# Designing an antibody Fv against a Rhizobium DUF982 protein

The target is a DUF982 domain-containing protein from an unclassified Rhizobium.

Target sequence: MINWSNSVEIVFNPAREIRVISNLHDAAQCLLHRWPSKTGKAYSKARTACLNALEGHIPAYYAREAFIAAATEANILRSA

Starting Fv, numbered sequentially along each chain: VH: EVQLVQSGAEVKKPGASVKVSCKASGYTFTSYNMYWVRQAPGQGLEWIGEISPSSVDGNFNEKFKSRATLTVDTSTSTAYLELSSLRSEDTAVYYCAREDGPAYWGQGTLVTVSS VL: DIQMTQSPSSLSASVGDRVTITCKASQNIIFFLAWFQQKPGKAPKGLIYSASNLQSGVPSRFSGSGSGTDFTLTISSLQPEDFATYYCQQDLREPYTFGQGTKVEIK

Co-folded model of the target and the binder:
């Protein structure tokens, strides 16, 4: 499990469920199986980045930045 | 407790349509995606597609894309699968399932397509 | 589509036996692999997600391992309630395809 030094908090509306994402595995799981809209440009980049980072092809912090952009696009970013 | 309760068995003729319902309870309906799977008698499982109740976006197995429609009614926490242009090979038990953890499945709806 | 191939298709075992079922993906799926149990006339029940994580309420005699393309479900000491058909499913790329199933029968 690859951990980010700083977690990302996302919120699922309307329940306002807060989820703390602190590693690539949890980020990828959210993108693949919990994301509210799987059609956005930032979403596609984040999915690719997180999966590439899981395979060791790119640095984890790059995937974290892409994840933040996707959460912003989906309007679910709480803090980063 | 999480429950997914599906509508009752259906018998259809070839060329007809069927609409199966899946009523969710025990969790926040719009926080989880719902997917649909079918199982022909004595056969394995086949993923049909999924829908996000919050955005109403759906994704489909290409095999079903032209004939399947997935919808939700958030006021009743109910997901629907509609399959049109039915053929005998569409005879199966149709399941709804909550996509992410833990996975919960409905009890299944038998759809029989026969002339 | 990613093909999922299970081995064996069926097996006979006694209560207390160690049972191993394998699942092979046609492409690298990293660890996006789930295992399900299905008893006759019932909906599938989730056992394992992300290759090795037990679903809540699943007995500890079930375990999953593997990554990439080769995955294993193990039942360390088979119990009477474990006679069922087991399916793997990849959940990396749509369509989320299932293996053909492995039927575990009492000897």
């Amino acid at each position: 499990m690859i951990n980010w030094s700083n977690s990302v908090e996302i919120v699922f509306n309307p329940a306002r469920e807060i989820r703390v994402i602190s590693n690539l595995h949890d980020a990828a799981q959210c993108l693949l199986h919990r994301w509210p809209s799987k059609t956005g440009k930032a979403y596609s980049k984040a999915r690719t980045a997180c999966l590439n980072a899981l395979e060791g092809h790119i640095p984890a912090y790059y995937a974290r930045e892409a994840f933040i952009a996707a959460a912003t696009e989906a309007n679910i970013l709480r803090s980063a | 407790e999480v429950q997914l309760v599906q509508s009752g068995a259906e018998v259809k003729k070839p060329g007809a349509s069927v609409k199966v319902s899946c009523k969710a309870s025990g969790y926040t309906f719009t926080s989880y995606n719902m997917y649909w799977v079918r199982q022909a008698p004595g056969q394995g499982l086949e993923w049909i597609g999924e829908i996000s109740p919050s955005s109403v976006d759906g994704n489909f197995n290409e095999k079903f894309k032209s004939r399947a429609t997935l919808t939700v009614d958030t006021s009743t926490s109910t997901a629907y699968l509609e399959l049109s242009s039915l053929r005998s090979e569409d005879t199966a038990v149709y399941y709804c399932a909550r996509e992410d953890g833990p996975a919960y499945w409905g009890q299944g709806t038998l759809v029989t397509v026969s002339s | 589509d990613i093909q999922m191939t299970q081995s064996p298709s069926s097996l006979s075992a006694s209560v207390g036996d160690r049972v191993t079922i394998t699942c092979k993906a046609s492409q690298n799926i990293i660890f996006f692999l789930a295992w399900f149990q299905q008893k006759p006339g019932k909906a599938p029940k989730g056992l394992i997600y992300s290759a090795s994580n037990l679903q809540s309420g699943v007995p500890s005699r079930f375990s999953g391992s593997g990554s990439g393309t080769d995955f294993t479900l193990t039942i360390s000491s088979l119990q009477p309630e474990d006679f069922a058909t087991y399916y793997c499913q990849q959940d990396l790329r749509e369509p989320y395809t299932f293996g053909q199933g492995t039927k575990v029968e009492i000897k």

Every structure and binding effect here is a model's prediction, presumably sensible but never measured.

## The target's helices and adjoining loop

Round 1. Light Leu92 rests against target Leu51. What does light Leu92→Arg do?

Result: Predicted affinity decreases sharply, and the Fv cannot be placed reliably. A charged group probably suits this hydrophobic contact poorly.

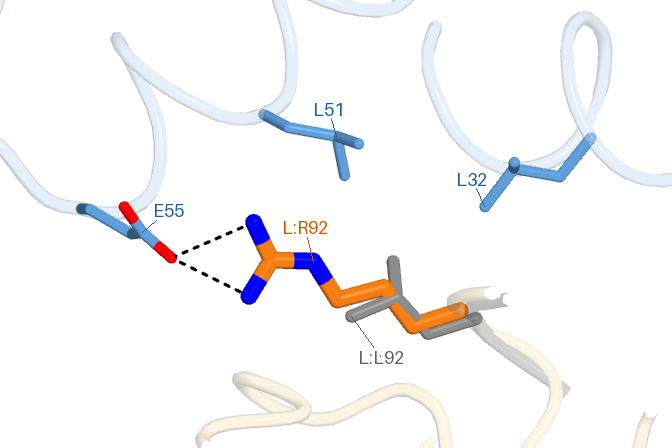
Light Leu92→Arg, with the old side chain gray, the new one orange, and target Leu32, Leu51 and Glu55 blue. Only one of the repeated predictions is pictured each time, with dashes for its possible hydrogen bonds; the text goes by what most predictions agree on, which may be fewer bonds.

Round 2. Heavy Asn33 only grazes target His33, Arg34, Trp35 and Lys38. How does heavy Asn33→Trp fare?

Result: The variant is predicted to bind more tightly and becomes the running best. The tryptophan hydrogen-bonds to the backbone of target Trp35 and lies against target Ser37 and Lys38, while light Ile30 gains contact with target Leu51. The large ring likely fills space that asparagine leaves open.

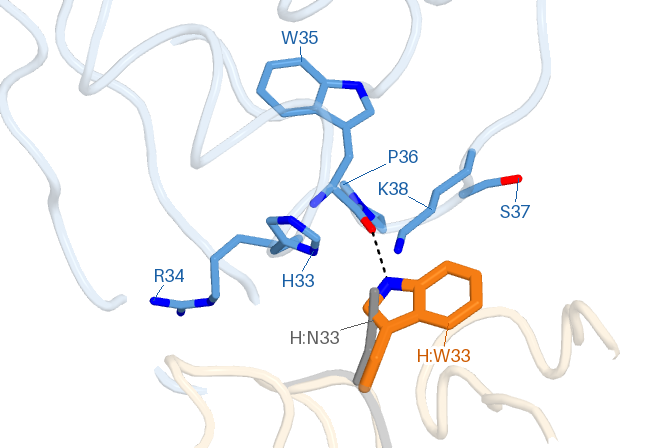
Heavy Asn33→Trp beside target His33 through Lys38.

## The CDR3 loops and CDR-L1

Round 3. Neither heavy Pro102 nor light Arg93 touches the target consistently. What follows from heavy Pro102→Phe + light Arg93→Asp?

Result: The pair underperforms the running best badly in silico. Light Asp93 forms a salt bridge with target Arg47, and heavy Phe102 just brushes target His33. These contacts do not explain the drop.

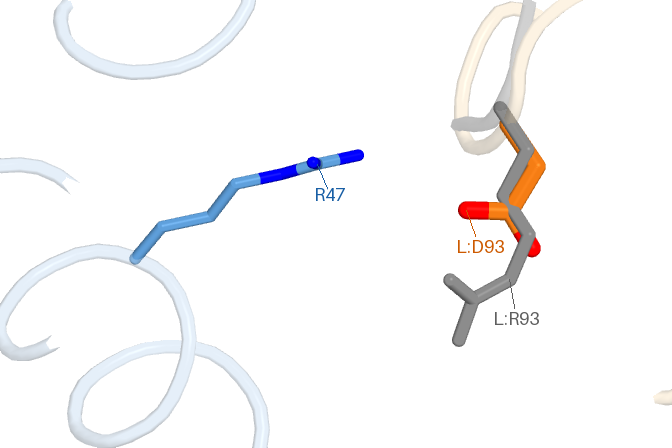
Light Arg93→Asp with target Arg47.

Round 4. Light Ile30 sits against target Leu51 and Glu55. What happens with its isomer, in light Ile30→Leu?

Result: Predicted affinity is about level, and the swap is not kept. Leucine touches target Leu54 and Glu55. Light Asn28 loses its hydrogen bond to target Glu55, light Phe32 leaves target Leu54, and light Arg93 nears the like charge of target Arg47. The patch seems to tolerate some rearrangement.

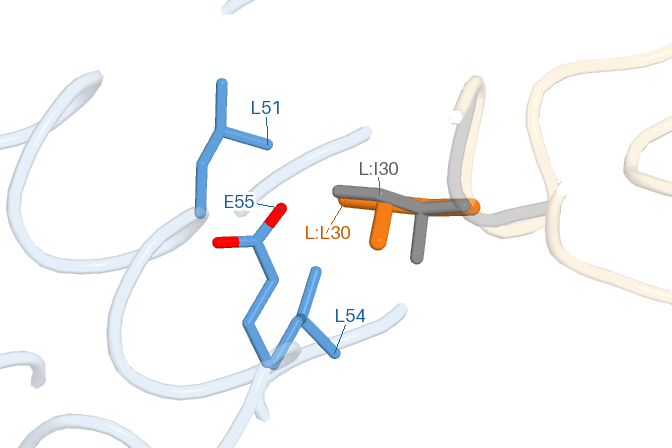
Light Ile30→Leu with target Leu51, Leu54 and Glu55.

Round 5. Heavy Glu99 lies against target His33, hydrogen-bonds to it, and forms a salt bridge with target Lys38. What about heavy Glu99→Thr?

Result: Binding is predicted to be weaker. Threonine hardly reaches target His33, and probably lacks both the length and the charge this site favors. New links from heavy Asp57 to the backbone of target Lys38 and from light Glu94 to target Arg47 do not compensate.

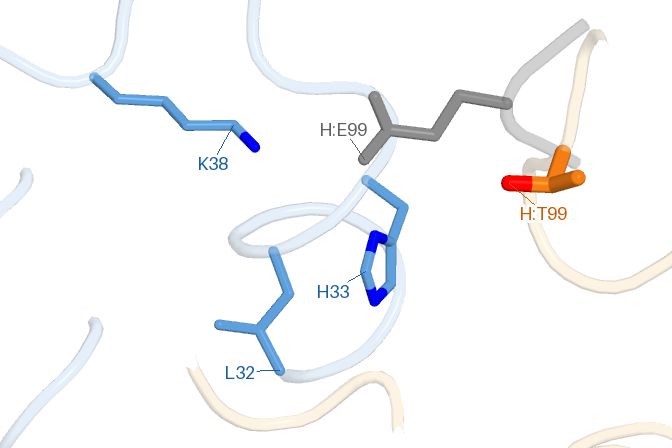
Heavy Glu99→Thr with target Leu32, His33 and Lys38.

Round 6. Light Arg93 has no lasting partner on the target. What does light Arg93→Asp do alone?

Result: It roughly ties the running best in silico and is set aside. The salt bridge to target Arg47 forms again, and heavy Trp33 gains contact with target Arg34. The bridge may only repay the cost of taking its charges out of water. By inference, the loss in round 3 comes from heavy Pro102→Phe, alone or in combination.

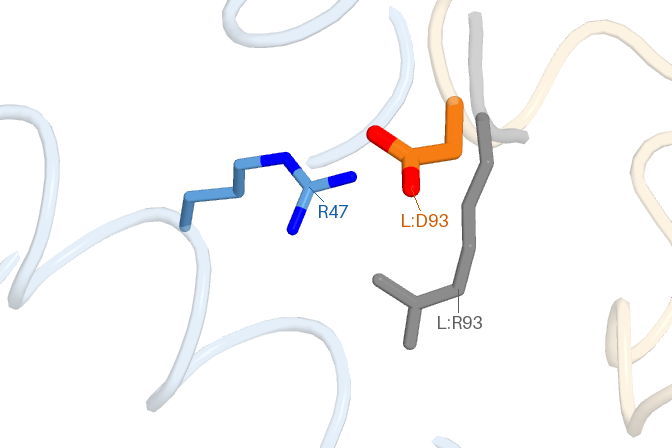
Light Arg93→Asp beside target Arg47.

## The CDR2 loops and the patch around target Leu51

Round 7. Heavy Glu50 pairs with the charge of target Lys38. Light Ser50 touches target His25 and hydrogen-bonds to it and to target Gln29. How does heavy Glu50→Trp + light Ser50→Gln compare?

Result: Predicted affinity decreases steeply, with no dependable binding geometry. Lost charge pairing or added bulk could be responsible, but this round cannot separate the swaps.

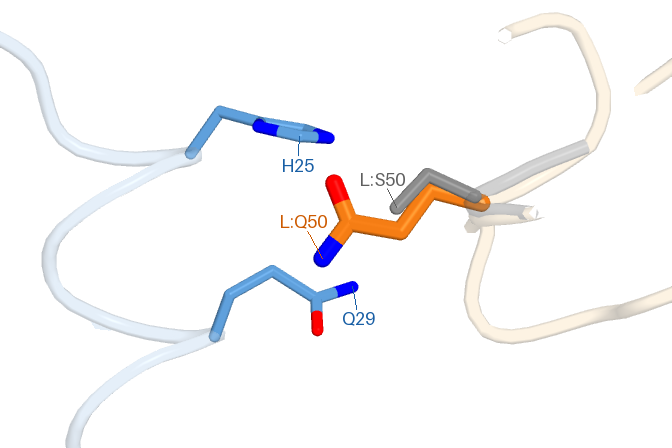
Light Ser50→Gln, overlaid on the earlier design's pose, with target His25 and Gln29.

Round 8. Light Leu92 still meets target Leu51. What does light Leu92→Arg do now that heavy Trp33 is present?

Result: Again the variant is predicted to bind far more weakly. Arginine forms a salt bridge with target Glu55, which loses its hydrogen bond from light Asn28, and light Glu94 pairs with target Arg47. New salt bridges apparently cannot replace the hydrophobic contact.

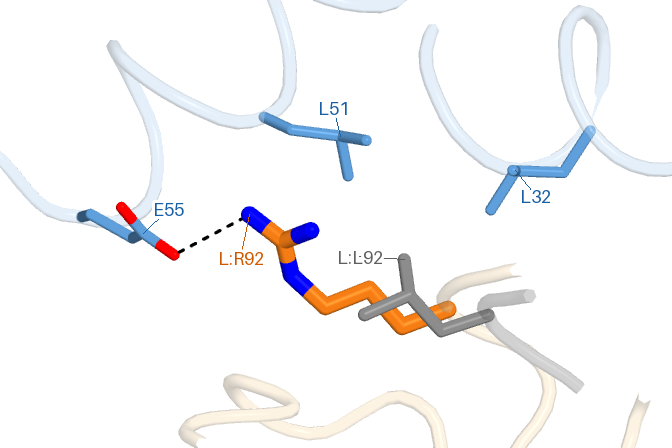
Light Leu92→Arg with target Leu32, Leu51 and Glu55.

Round 9. Heavy Ser54 skims target Pro36, and light Asn53 skims target His25. What comes of heavy Ser54→Arg + light Asn53→Ser?

Result: Predicted affinity hardly moves, so the running best stands. Heavy Arg54 lies along target Asn13 and Pro36, while light Ser53 has no consistent contact. Both positions may be peripheral, though opposing effects could also cancel.

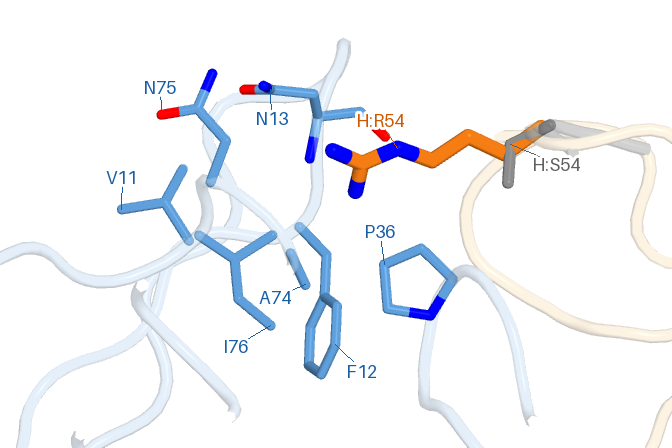
Heavy Ser54→Arg among target residues including Asn13 and Pro36.

Round 10. Heavy Ser55 hydrogen-bonds to the backbone of target Pro36 and touches target Ser37. Where does heavy Ser55→Ile lead?

Result: It underperforms by a wide margin in silico. Isoleucine still touches target Ser37, but the backbone bond is gone, as is the bond from heavy Asp57 to target Ser37. Light Glu94 gains a salt bridge with target Arg47. A small hydroxyl side chain likely helps seat this CDR against the target's loop.

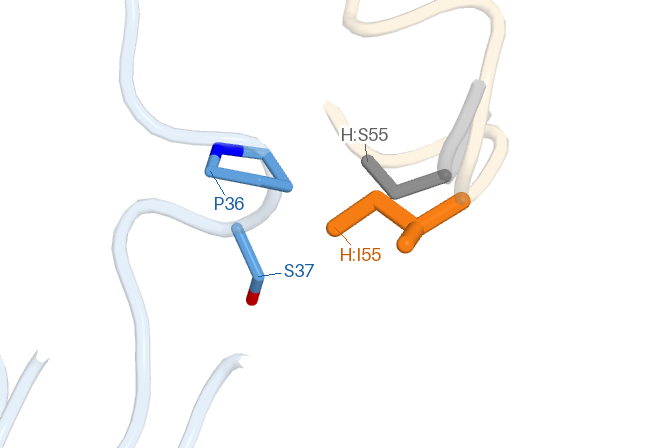
Heavy Ser55→Ile with target Pro36 and Ser37.

Round 11. Light Ile30 contacts target Leu51 and Glu55, and light Tyr96 leans on target His33. What is the effect of light Ile30→Ala + light Tyr96→His?

Result: Much weaker binding is predicted, and no trustworthy arrangement emerges. Both swaps shrink a packing side chain, which may explain the loss, but their shares are unknown.

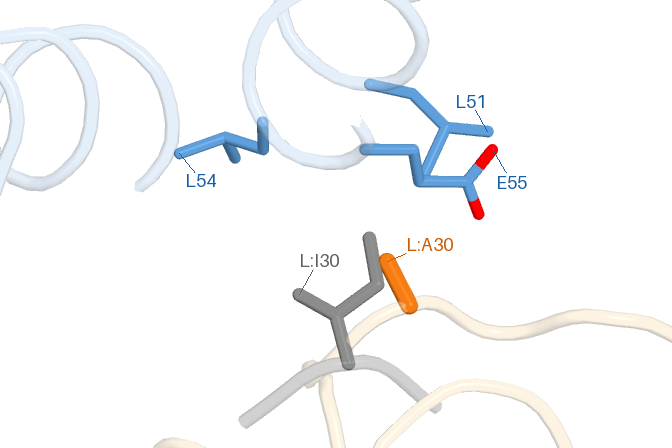
Light Ile30→Ala with target Leu51, Leu54 and Glu55.

## The heavy chain along target Arg34 to Thr39

Round 12. Heavy Ser31 hydrogen-bonds through its backbone to target Arg34, and heavy Asp57 hydrogen-bonds to target Ser37. What about heavy Ser31→Gly + heavy Asp57→Glu?

Result: Predicted affinity increases, and both swaps join the running best. Heavy Gly31 retains the backbone bond. Heavy Glu57 keeps the bond to target Ser37, settles against target Ser37 and Thr39, and hydrogen-bonds to the backbone of target Lys38. Glutamate's longer reach is a plausible contributor, but neither swap is tested alone.

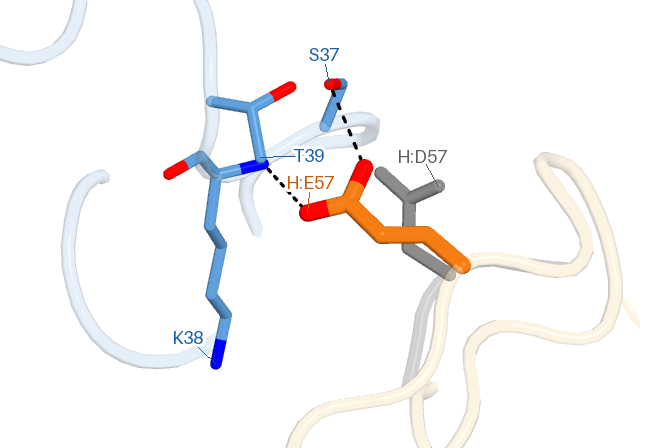
Heavy Asp57→Glu with target Ser37, Lys38 and Thr39.

## Around target Gln29, Leu51 and Lys38

Round 13. In the running best, light Ser50 hydrogen-bonds to target Gln29. How does light Ser50→Gln fare by itself?

Result: The design underperforms in silico, although glutamine keeps that bond and adds packing against the same residue. The contacts offer no clear reason. This swap may also account for part of the loss in round 7.

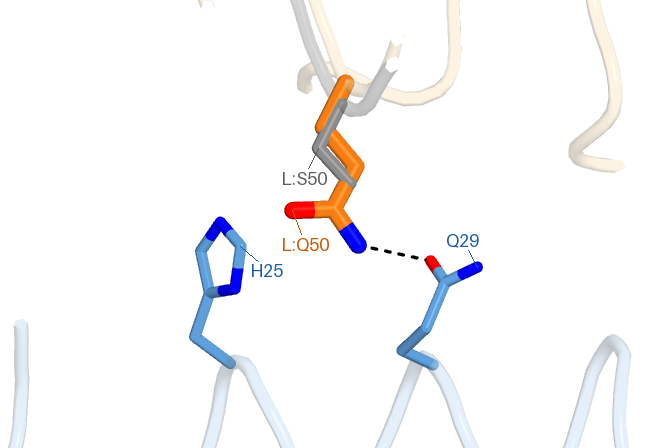
Light Ser50→Gln with target His25 and Gln29.

Round 14. Light Leu92 remains against target Leu51. What happens with light Leu92→Gly?

Result: There is a large decrease in predicted affinity. Glycine makes only glancing contact with target Leu32 and Arg47. Since arginine and glycine both fare poorly here, losing leucine's hydrophobic packing is the likely common cause.

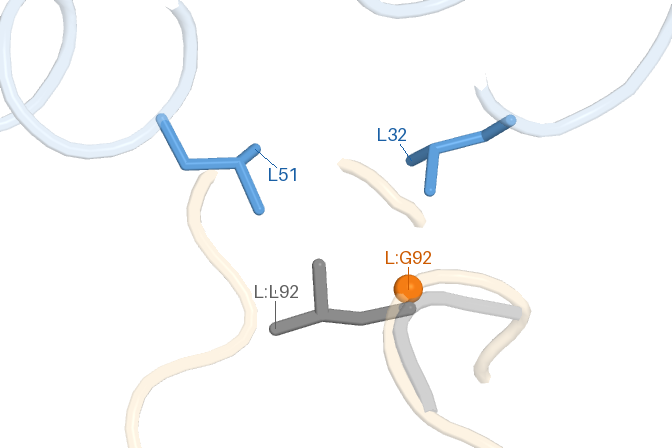
Light Leu92→Gly with target Leu32 and Leu51.

Round 15. Heavy Glu50 forms a salt bridge with target Lys38, and light Asn53 grazes target His25. What does heavy Glu50→Tyr + light Asn53→Asp bring?

Result: The variant is predicted to bind more weakly. Tyrosine scarcely meets target Lys38, and aspartate still only grazes target His25. A lost salt bridge would fit both this round and round 7, though neither isolates it.

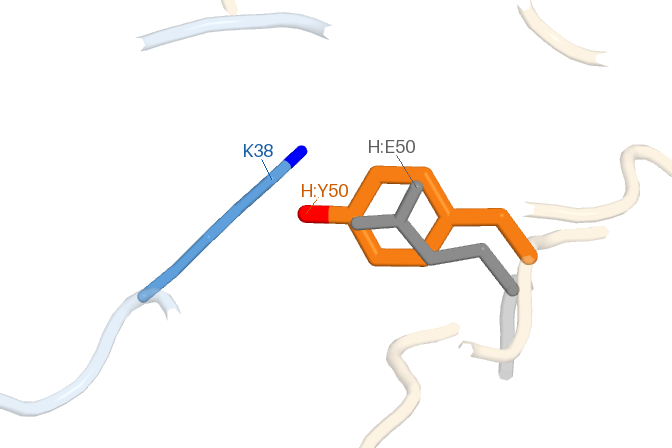
Heavy Glu50→Tyr with target Lys38.

## The whole interface

The best design comes from round 12 and carries heavy Ser31→Gly + heavy Asn33→Trp + heavy Asp57→Glu, with the light chain unchanged. It far outperforms the starting Fv in silico, and its interface is modelled with moderate confidence.

Final sequence: VH: EVQLVQSGAEVKKPGASVKVSCKASGYTFTGYWMYWVRQAPGQGLEWIGEISPSSVEGNFNEKFKSRATLTVDTSTSTAYLELSSLRSEDTAVYYCAREDGPAYWGQGTLVTVSS VL: DIQMTQSPSSLSASVGDRVTITCKASQNIIFFLAWFQQKPGKAPKGLIYSASNLQSGVPSRFSGSGSGTDFTLTISSLQPEDFATYYCQQDLREPYTFGQGTKVEIK

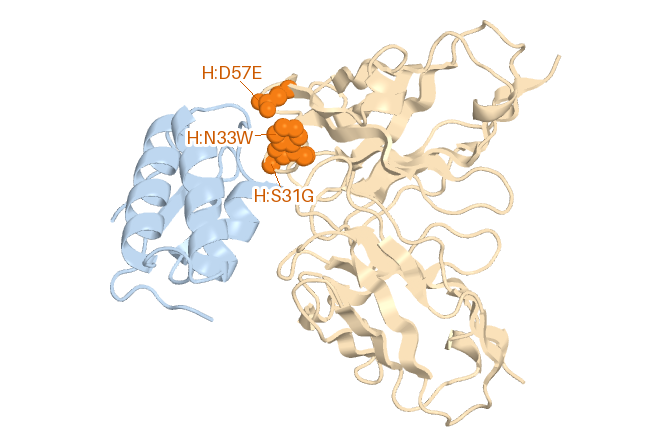
The final complex, with the target pale blue, the Fv pale orange and the changed side chains as orange spheres.

What does this target want from a binder? Along its loop from Trp35 to Thr39, the predictions favor side chains that hydrogen-bond to the backbone: a large aromatic donor at heavy 33, a small hydroxyl at heavy 55, and glutamate at heavy 57, tested only alongside glycine at heavy 31. They also favor acids at heavy 50 and 99 facing target Lys38, with heavy Glu99 joining light Asp91 and Tyr96 around target His33.

On the target's helices, they favor hydrophobic side chains at light 30 and 92, near the untested light Phe31 and Phe32, and a small serine at light 50. They argue against trading hydrophobic packing for salt bridges, removing the acidic partners of target Lys38, replacing the hydroxyl at heavy 55 with hydrophobic bulk and, probably, putting a large aromatic in place of heavy Pro102.